# Side-chain changes in a minibinder against a GAF domain-containing protein

The target was a GAF domain-containing protein from Burkholderiales.

Target sequence: MNLRSVEAFLDVVRSSGVEEALAWLNAGVPHRYSAIYRFEGALLRNEFLFDKKGAARPEFLLAVPFEVSFCRFALRDGSFRTDNSAVDERLRGHPYRGVVVSYHSVPLMTPYGDVWGTISHFDTEAIHLDDEEFQLLEAAAQALSAYL

Starting binder sequence: DEEAREEFREYLEDELEDLKEMVENEASLEDYESIMAMAPIYIKRVDDMSEEDREEFLEYLEKVEEKYEELLQ

All structures and binding effects described here were predicted by computation, and none was measured.

## Design 1: A4I and I41L

A4I with I41L made the modelled interaction much stronger, and this design became the incumbent, the base for further changes. In the binder's first helix, Ile4 kept alanine's contact with target Arg97 and also reached Ala86. In the second helix, Leu41 retained target Phe60, Pro95 and Tyr96 and added Val99.

Binder Glu7 gained a salt bridge to target Arg97 and a hydrogen bond to the Gly93 backbone, while binder Glu3, Phe8 and Lys44 lost packing against target Arg92, Gly93 and Val99, respectively. Better nonpolar fit may have outweighed those losses, though neither change could be credited alone.

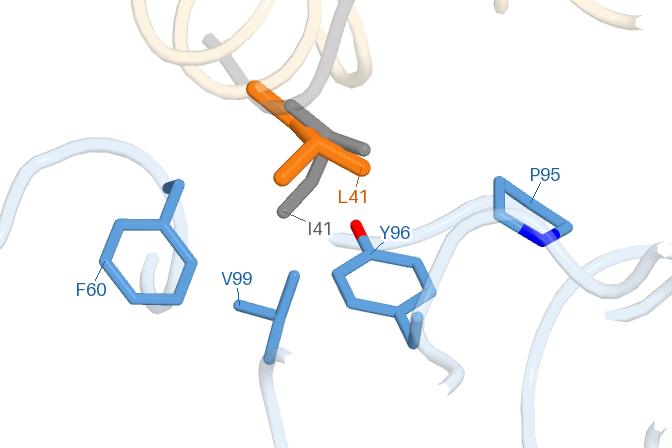
I41L beside target Phe60, Pro95, Tyr96 and Val99, with the old side chain gray, the new one orange and target residues blue. These views use one predicted model apiece and draw its polar contacts as dashes; the text goes by what most predictions agree on, which may be fewer bonds.

## Design 2: E7R and A37G

With E7R and A37G, the modelled interaction became far weaker, and the binder could not be placed reliably. Binder Glu7 had paired with target Arg92 and Arg97, so an arginine there would probably be repelled. Binder Ala37, in the second helix, had rested against target Leu43, Ala63 and Pro65. Glycine removed its methyl group and may also have loosened the helix.

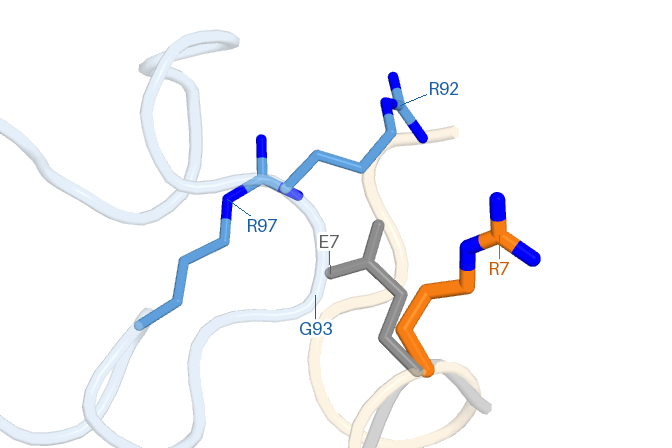
E7R laid onto the incumbent's pose, near target Arg92, Gly93 and Arg97.

## Design 3: A37E and L41Y

Combining A37E and L41Y greatly weakened the modelled interaction. No dependable complex emerged, leaving only the old contacts as a guide. Glutamate put a charge where binder Ala37 had met the nonpolar target residues Leu43, Ala63 and Pro65. Tyrosine may have been too bulky for the site around target Phe60 and Tyr96 that had held binder Leu41.

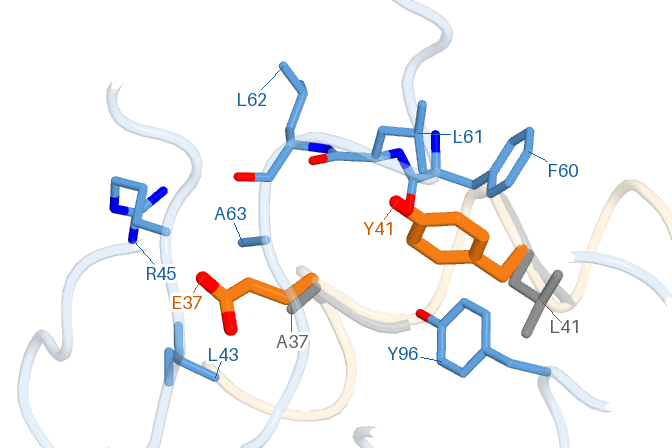
L41Y and A37E superimposed on the incumbent's pose, with target Leu43, Arg45, Phe60, Leu61, Leu62, Ala63 and Tyr96.

## Design 4: S34I and R45I

S34I and R45I together gave a much weaker modelled interaction, with no trustworthy binding arrangement. In the incumbent's second helix, Ser34 lay against target Pro65, while Arg45 only grazed target Pro95, Arg97 and Val99. Isoleucine branches close to the backbone and can be awkward to fit, but these modest contacts did not explain so large a loss.

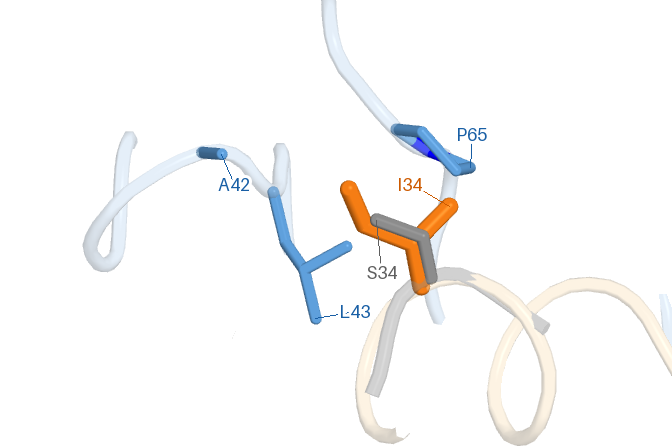
S34I laid onto the incumbent's pose beside target Ala42, Leu43 and Pro65.

## Design 5: I4F and L41W

After I4F and L41W, the modelled interaction weakened sharply and the binder's position became uncertain. Binder Ile4 had fitted against target Ala86 and Arg97, and binder Leu41 against target Phe60, Pro95, Tyr96 and Val99. Both replacements were still hydrophobic, which suggested that a large, rigid ring was the problem at one site or both.

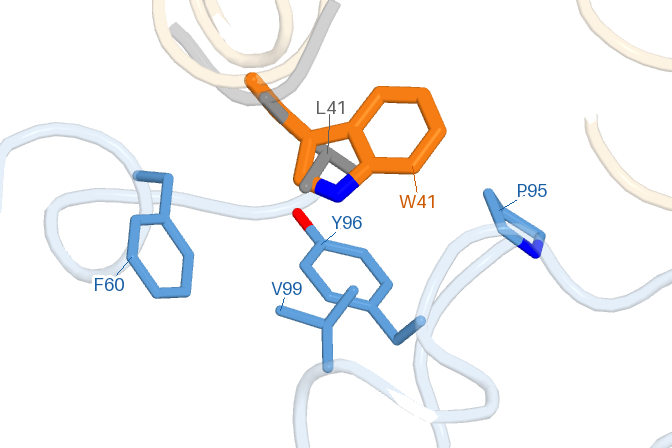
L41W placed on the incumbent's pose among target Phe60, Pro95, Tyr96 and Val99.

## Design 6: E33W and M38F

The pair E33W and M38F left the modelled interaction far weaker, without a credible docked structure. Binder Glu33, in the second helix, had only brushed target Leu43, whereas binder Met38 had nestled among target Pro65, Val68, Pro95 and Tyr96. Flexible methionine may follow that surface better than phenylalanine can, although the bulk of tryptophan could also have been responsible.

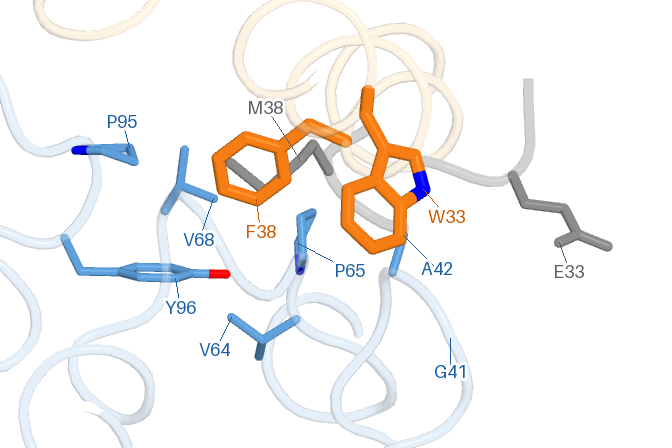
M38F and E33W with target Gly41, Ala42, Val64, Pro65, Val68, Pro95 and Tyr96.

## Design 7: E33V and L41W

E33V plus L41W weakened the modelled interaction by a wide margin. The binder adopted a different pose: its residue 33, formerly at the edge of target Leu43, now met Val99. Binder Trp41 left leucine's site to lie against target Pro65, Glu67 and Val68, with a hydrogen bond to Glu67. The rearrangement was consistent with tryptophan fitting poorly in the original site.

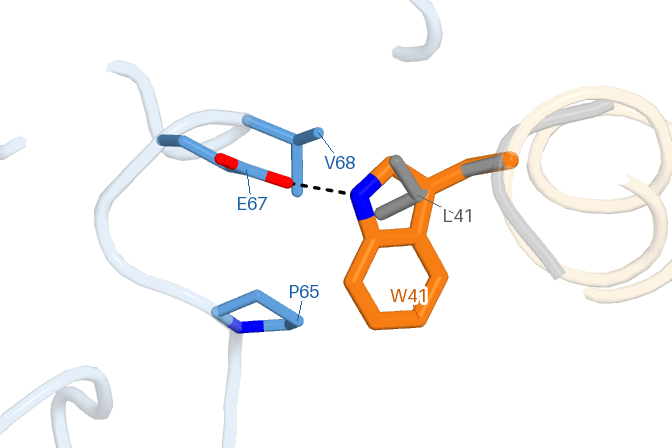
L41W with the old binder laid onto the new pose, near target Pro65, Glu67 and Val68.

## Design 8: F8H and K44M

With F8H and K44M, the modelled interaction became stronger. In the first helix, binder Phe8 had leaned on target Pro95, whereas His8 hydrogen-bonded to the backbone of target Arg97. In the second, Met44 kept lysine's contact with target Phe60, offering that ring an uncharged partner, while binder Leu41 lost its own contact with it. The new hydrogen bond, the more hydrophobic side chain or both may have helped. This design became the incumbent, carrying A4I and I41L as well.

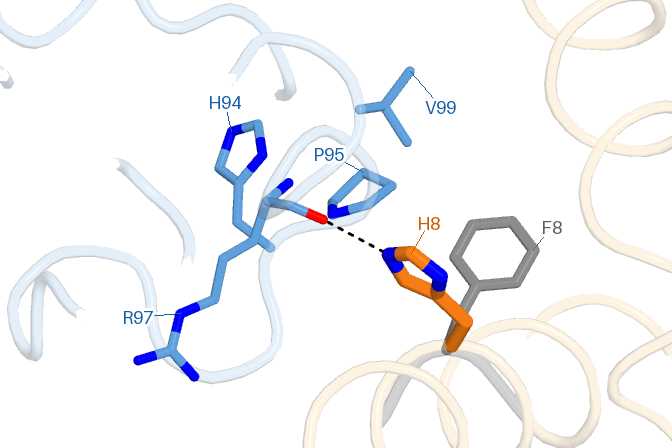
F8H beside target His94, Pro95, Arg97 and Val99.

## Design 9: S34I and R45Y

S34I with R45Y left the modelled interaction about the same, and neither was kept. Binder Ile34 retained serine's contact with target Pro65 and added Ala42. Where binder Arg45 had skimmed target Val99, Tyr45 packed against it and hydrogen-bonded to the Pro95 backbone. The added contacts brought no evident gain. Tolerance of Ile34 here cast suspicion on R45I in design 4, although the incumbent had since changed.

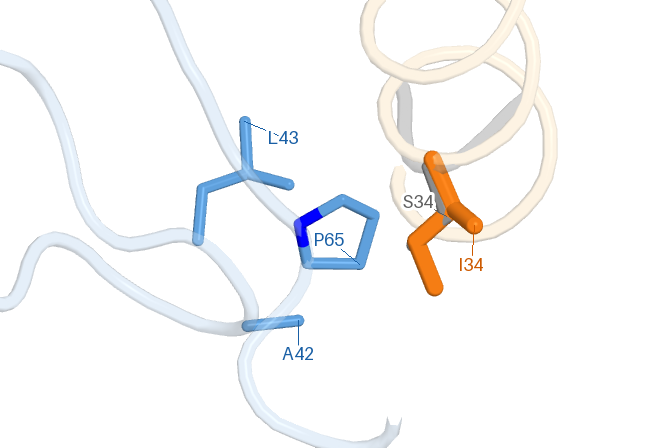
S34I near target Ala42, Leu43 and Pro65.

## Design 10: S28T and R45Y

Pairing S28T with R45Y made no appreciable difference to the modelled interaction. Binder position 28, in a loop, had no lasting target contact as serine or threonine. Binder Tyr45 again met target Val99 and bonded to the Pro95 backbone. That hydrogen bond may simply have replaced bonds to water, for little net benefit.

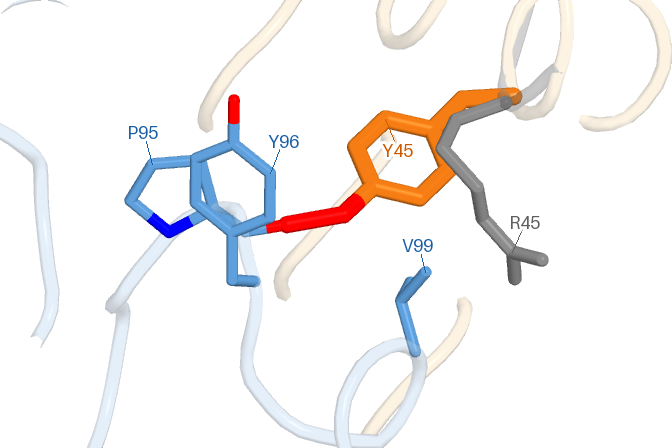
R45Y beside target Pro95, Tyr96 and Val99.

## Design 11: I43E and R45Y

Under I43E and R45Y, the modelled interaction held roughly steady. Neither isoleucine nor glutamate at binder position 43, in the second helix, engaged the target consistently, which may explain why a charge was tolerated. Binder Tyr45 repeated its contacts with target Pro95 and Val99, and binder Leu41 regained target Phe60, but the incumbent stayed.

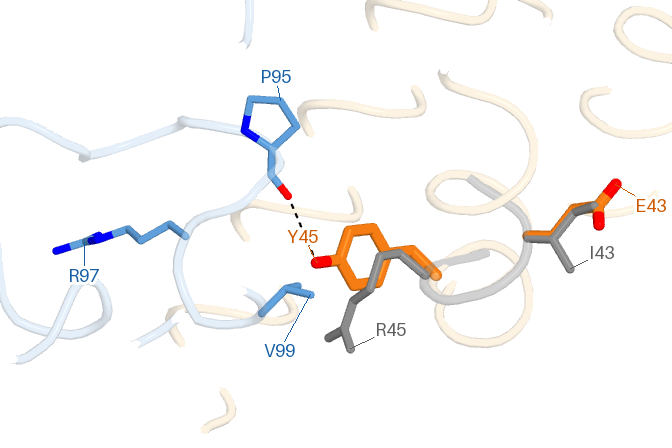
R45Y and I43E with target Pro95, Arg97 and Val99.

## Design 12: E7V and P40D

E7V and P40D produced a far weaker modelled interaction. Binder Val7 lost glutamate's salt bridges to target Arg92 and Arg97 and its hydrogen bond to Gly93, making only glancing contact with that loop. Binder Glu3 also lost its bridge to target Arg92. In the second helix, Asp40 still lay against target Glu59 and Phe60, as proline had, but now set a negative charge beside Glu59. Lost attraction and new repulsion were both plausible causes.

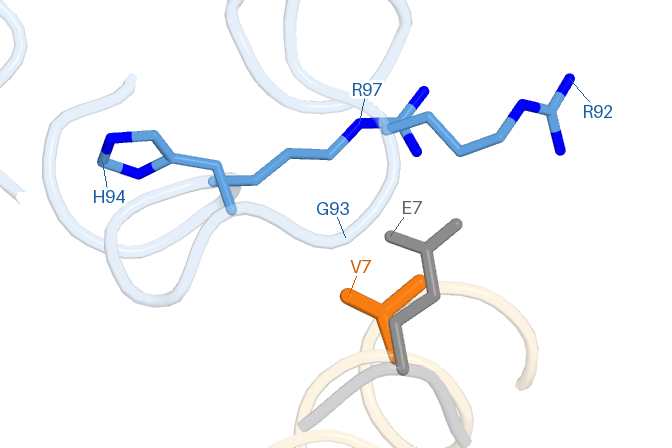
E7V near target Arg92, Gly93, His94 and Arg97.

## Design 13: E21D and L71A

Introducing E21D and L71A weakened the modelled interaction. Binder positions 21 and 71, in the first and third helices, made no persistent target contact before or after, so the interface offered no explanation. The binder's own fold may have suffered, since aspartate favors helices less than glutamate and alanine provides less packing than leucine.

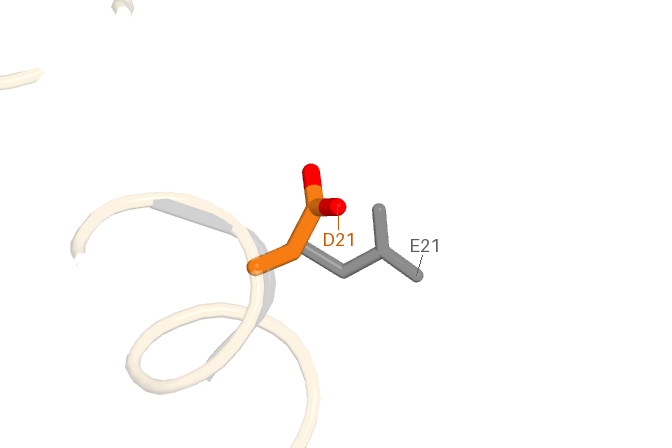
E21D, with no target residue near enough to be drawn.

## Design 14: D1S and S34I

D1S alongside S34I left the modelled interaction essentially unchanged. The binder's first residue had no stable hold on the target as either aspartate or serine. Binder Ile34 again extended the contact with target Pro65 to Ala42, suggesting that this extra nonpolar contact was worth little.

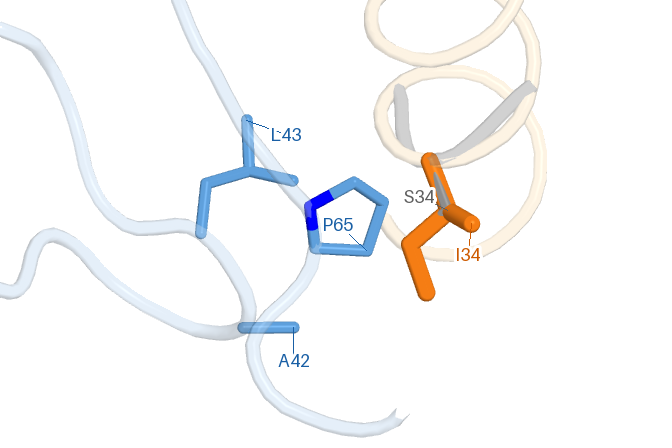
S34I with target Ala42, Leu43 and Pro65.

## Design 15: A37W and M38Y

With A37W and M38Y, the modelled interaction was much weaker, and no convincing placement was found. Binder Ala37 and Met38 had both lain against target Pro65, with alanine also meeting Leu43 and Ala63, and methionine Val68, Pro95 and Tyr96. Adjacent aromatic rings probably kept the helix from approaching this surface as closely.

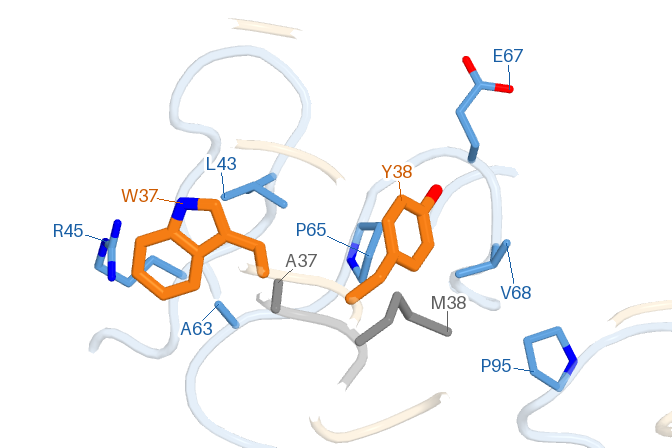
M38Y and A37W with target Leu43, Arg45, Ala63, Pro65, Glu67, Val68 and Pro95.

## Design 16: Y11A and S34A

Y11A combined with S34A weakened the modelled interaction severely. Binder Tyr11, in the first helix, had rested on target Pro95, and binder Ser34 on target Pro65. Neither alanine maintained a contact, and the binder shifted. Aromatic rings stack well on proline, making the missing tyrosine a plausible cause, though its effect was not isolated.

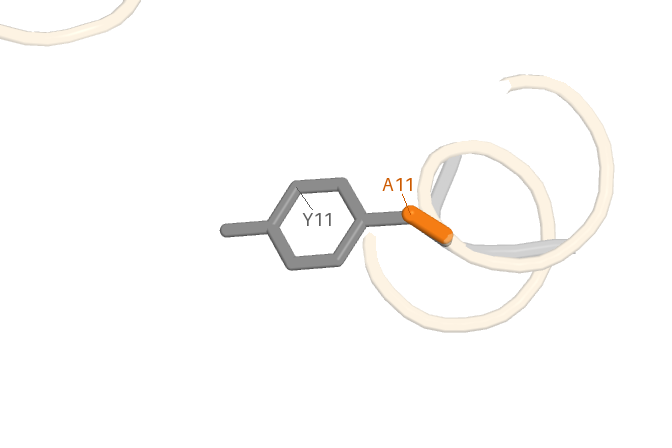
Y11A with the old binder laid onto the new pose and no target residue close enough to show.

## Design 17: H8Y and R45H

H8Y and R45H made the modelled interaction far weaker. Binder Tyr8 gave up histidine's hydrogen bond to the target Arg97 backbone and settled against Pro95, as phenylalanine once had. Binder His45, like arginine, scarcely reached target Val99. The lost bond may have mattered, but the contacts did not fully explain the size of the drop.

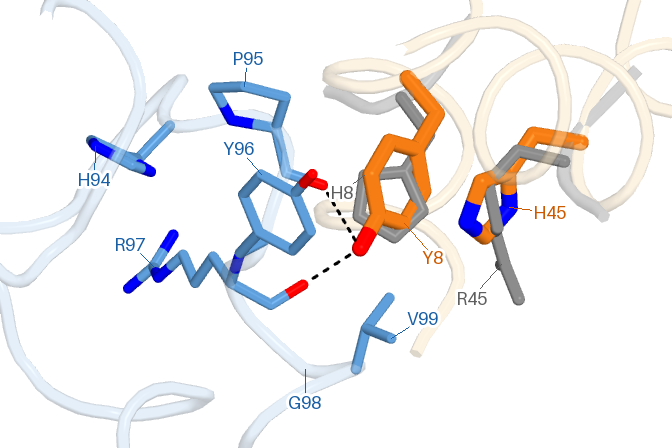
H8Y and R45H beside the target stretch from His94 to Val99.

## Design 18: S34I and R54K

After S34I and R54K, the modelled interaction was comparable to the incumbent's. Binder Ile34 touched target Ala42 as well as serine's partner Pro65, again without evident benefit. Binder position 54, in the third helix, kept its positive charge and had no regular target contact in either form.

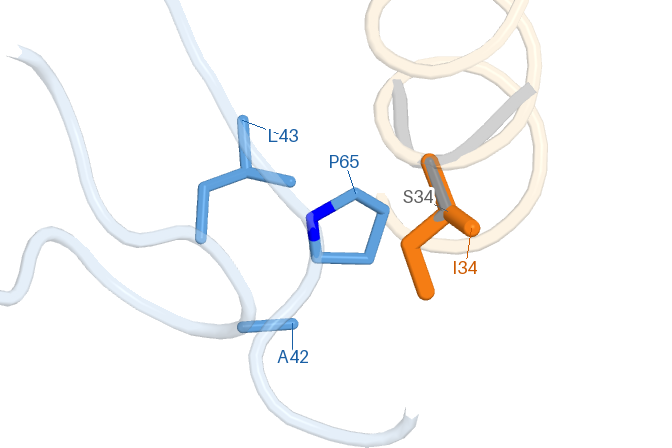
S34I alongside target Ala42, Leu43 and Pro65.

## Design 19: E33Q and L41I

E33Q with L41I gave a weaker modelled interaction. Binder Gln33, like glutamate, only brushed target Leu43. Returning binder position 41 to isoleucine kept target Tyr96 and recovered Phe60 but lost Pro95 and Val99, although binder Met44 picked up Val99. Leucine's shape may suit this target loop better, but an effect of removing the charge at position 33 could not be excluded.

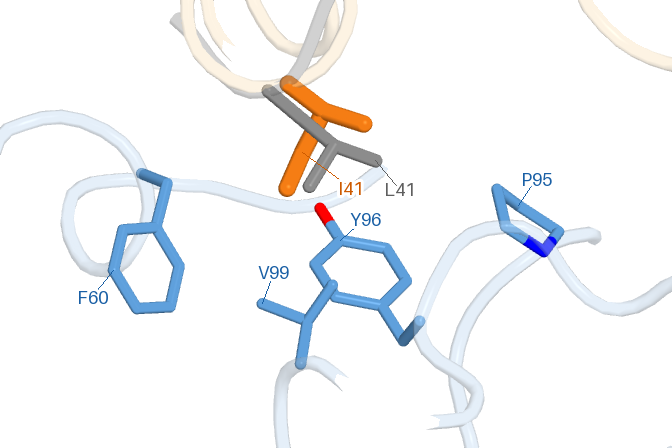
L41I among target Phe60, Pro95, Tyr96 and Val99.

## The final design: A4I, F8H, I41L and K44M

Design 8 was the best overall, with a confidently predicted interface and a modelled interaction much stronger than at the start.

Final binder sequence: DEEIREEHREYLEDELEDLKEMVENEASLEDYESIMAMAPLYIMRVDDMSEEDREEFLEYLEKVEEKYEELLQ

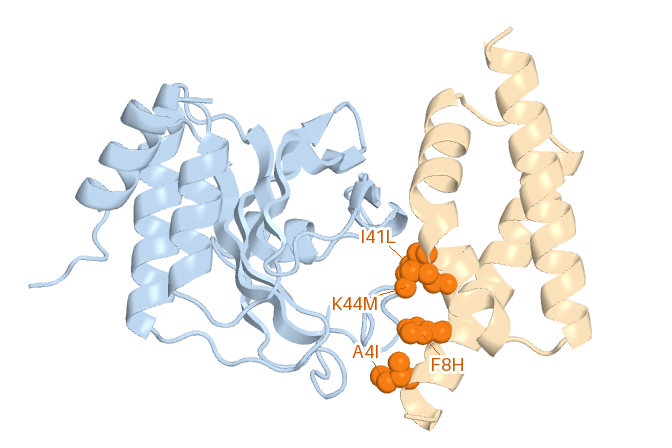
The whole final complex, with the target pale blue, the binder pale orange and side chains that differ from the start as orange spheres.

## What the predictions favored

Because changes came in pairs, preferences at single positions remained inferences. On the binder's first helix, the predictions favored acidic Glu3 and Glu7 facing target Arg92, with Glu7 also bridging to Arg97. They also favored aliphatic Ile4 against target Ala86 and Arg97, hydrogen-bonding His8 at the Arg97 backbone, and aromatic Tyr11 on target Pro95.

On the second helix, they favored small or flexible nonpolar side chains: Ala37 and Met38 around target Pro65, Leu41 against target Pro95, Tyr96 and Val99, and Met44 on target Phe60. Binder Pro40 supplied an uncharged neighbor for target Glu59. Isoleucine at binder position 34 and tyrosine at 45 were tolerated but brought no predicted gain.

The predictions disfavored designs that replaced binder Glu7, put acids at 37 or 40, crowded 37, 38 or 41 with aromatic rings, or trimmed Tyr11 and Ser34 together. Even changes away from the interface could weaken the modelled interaction.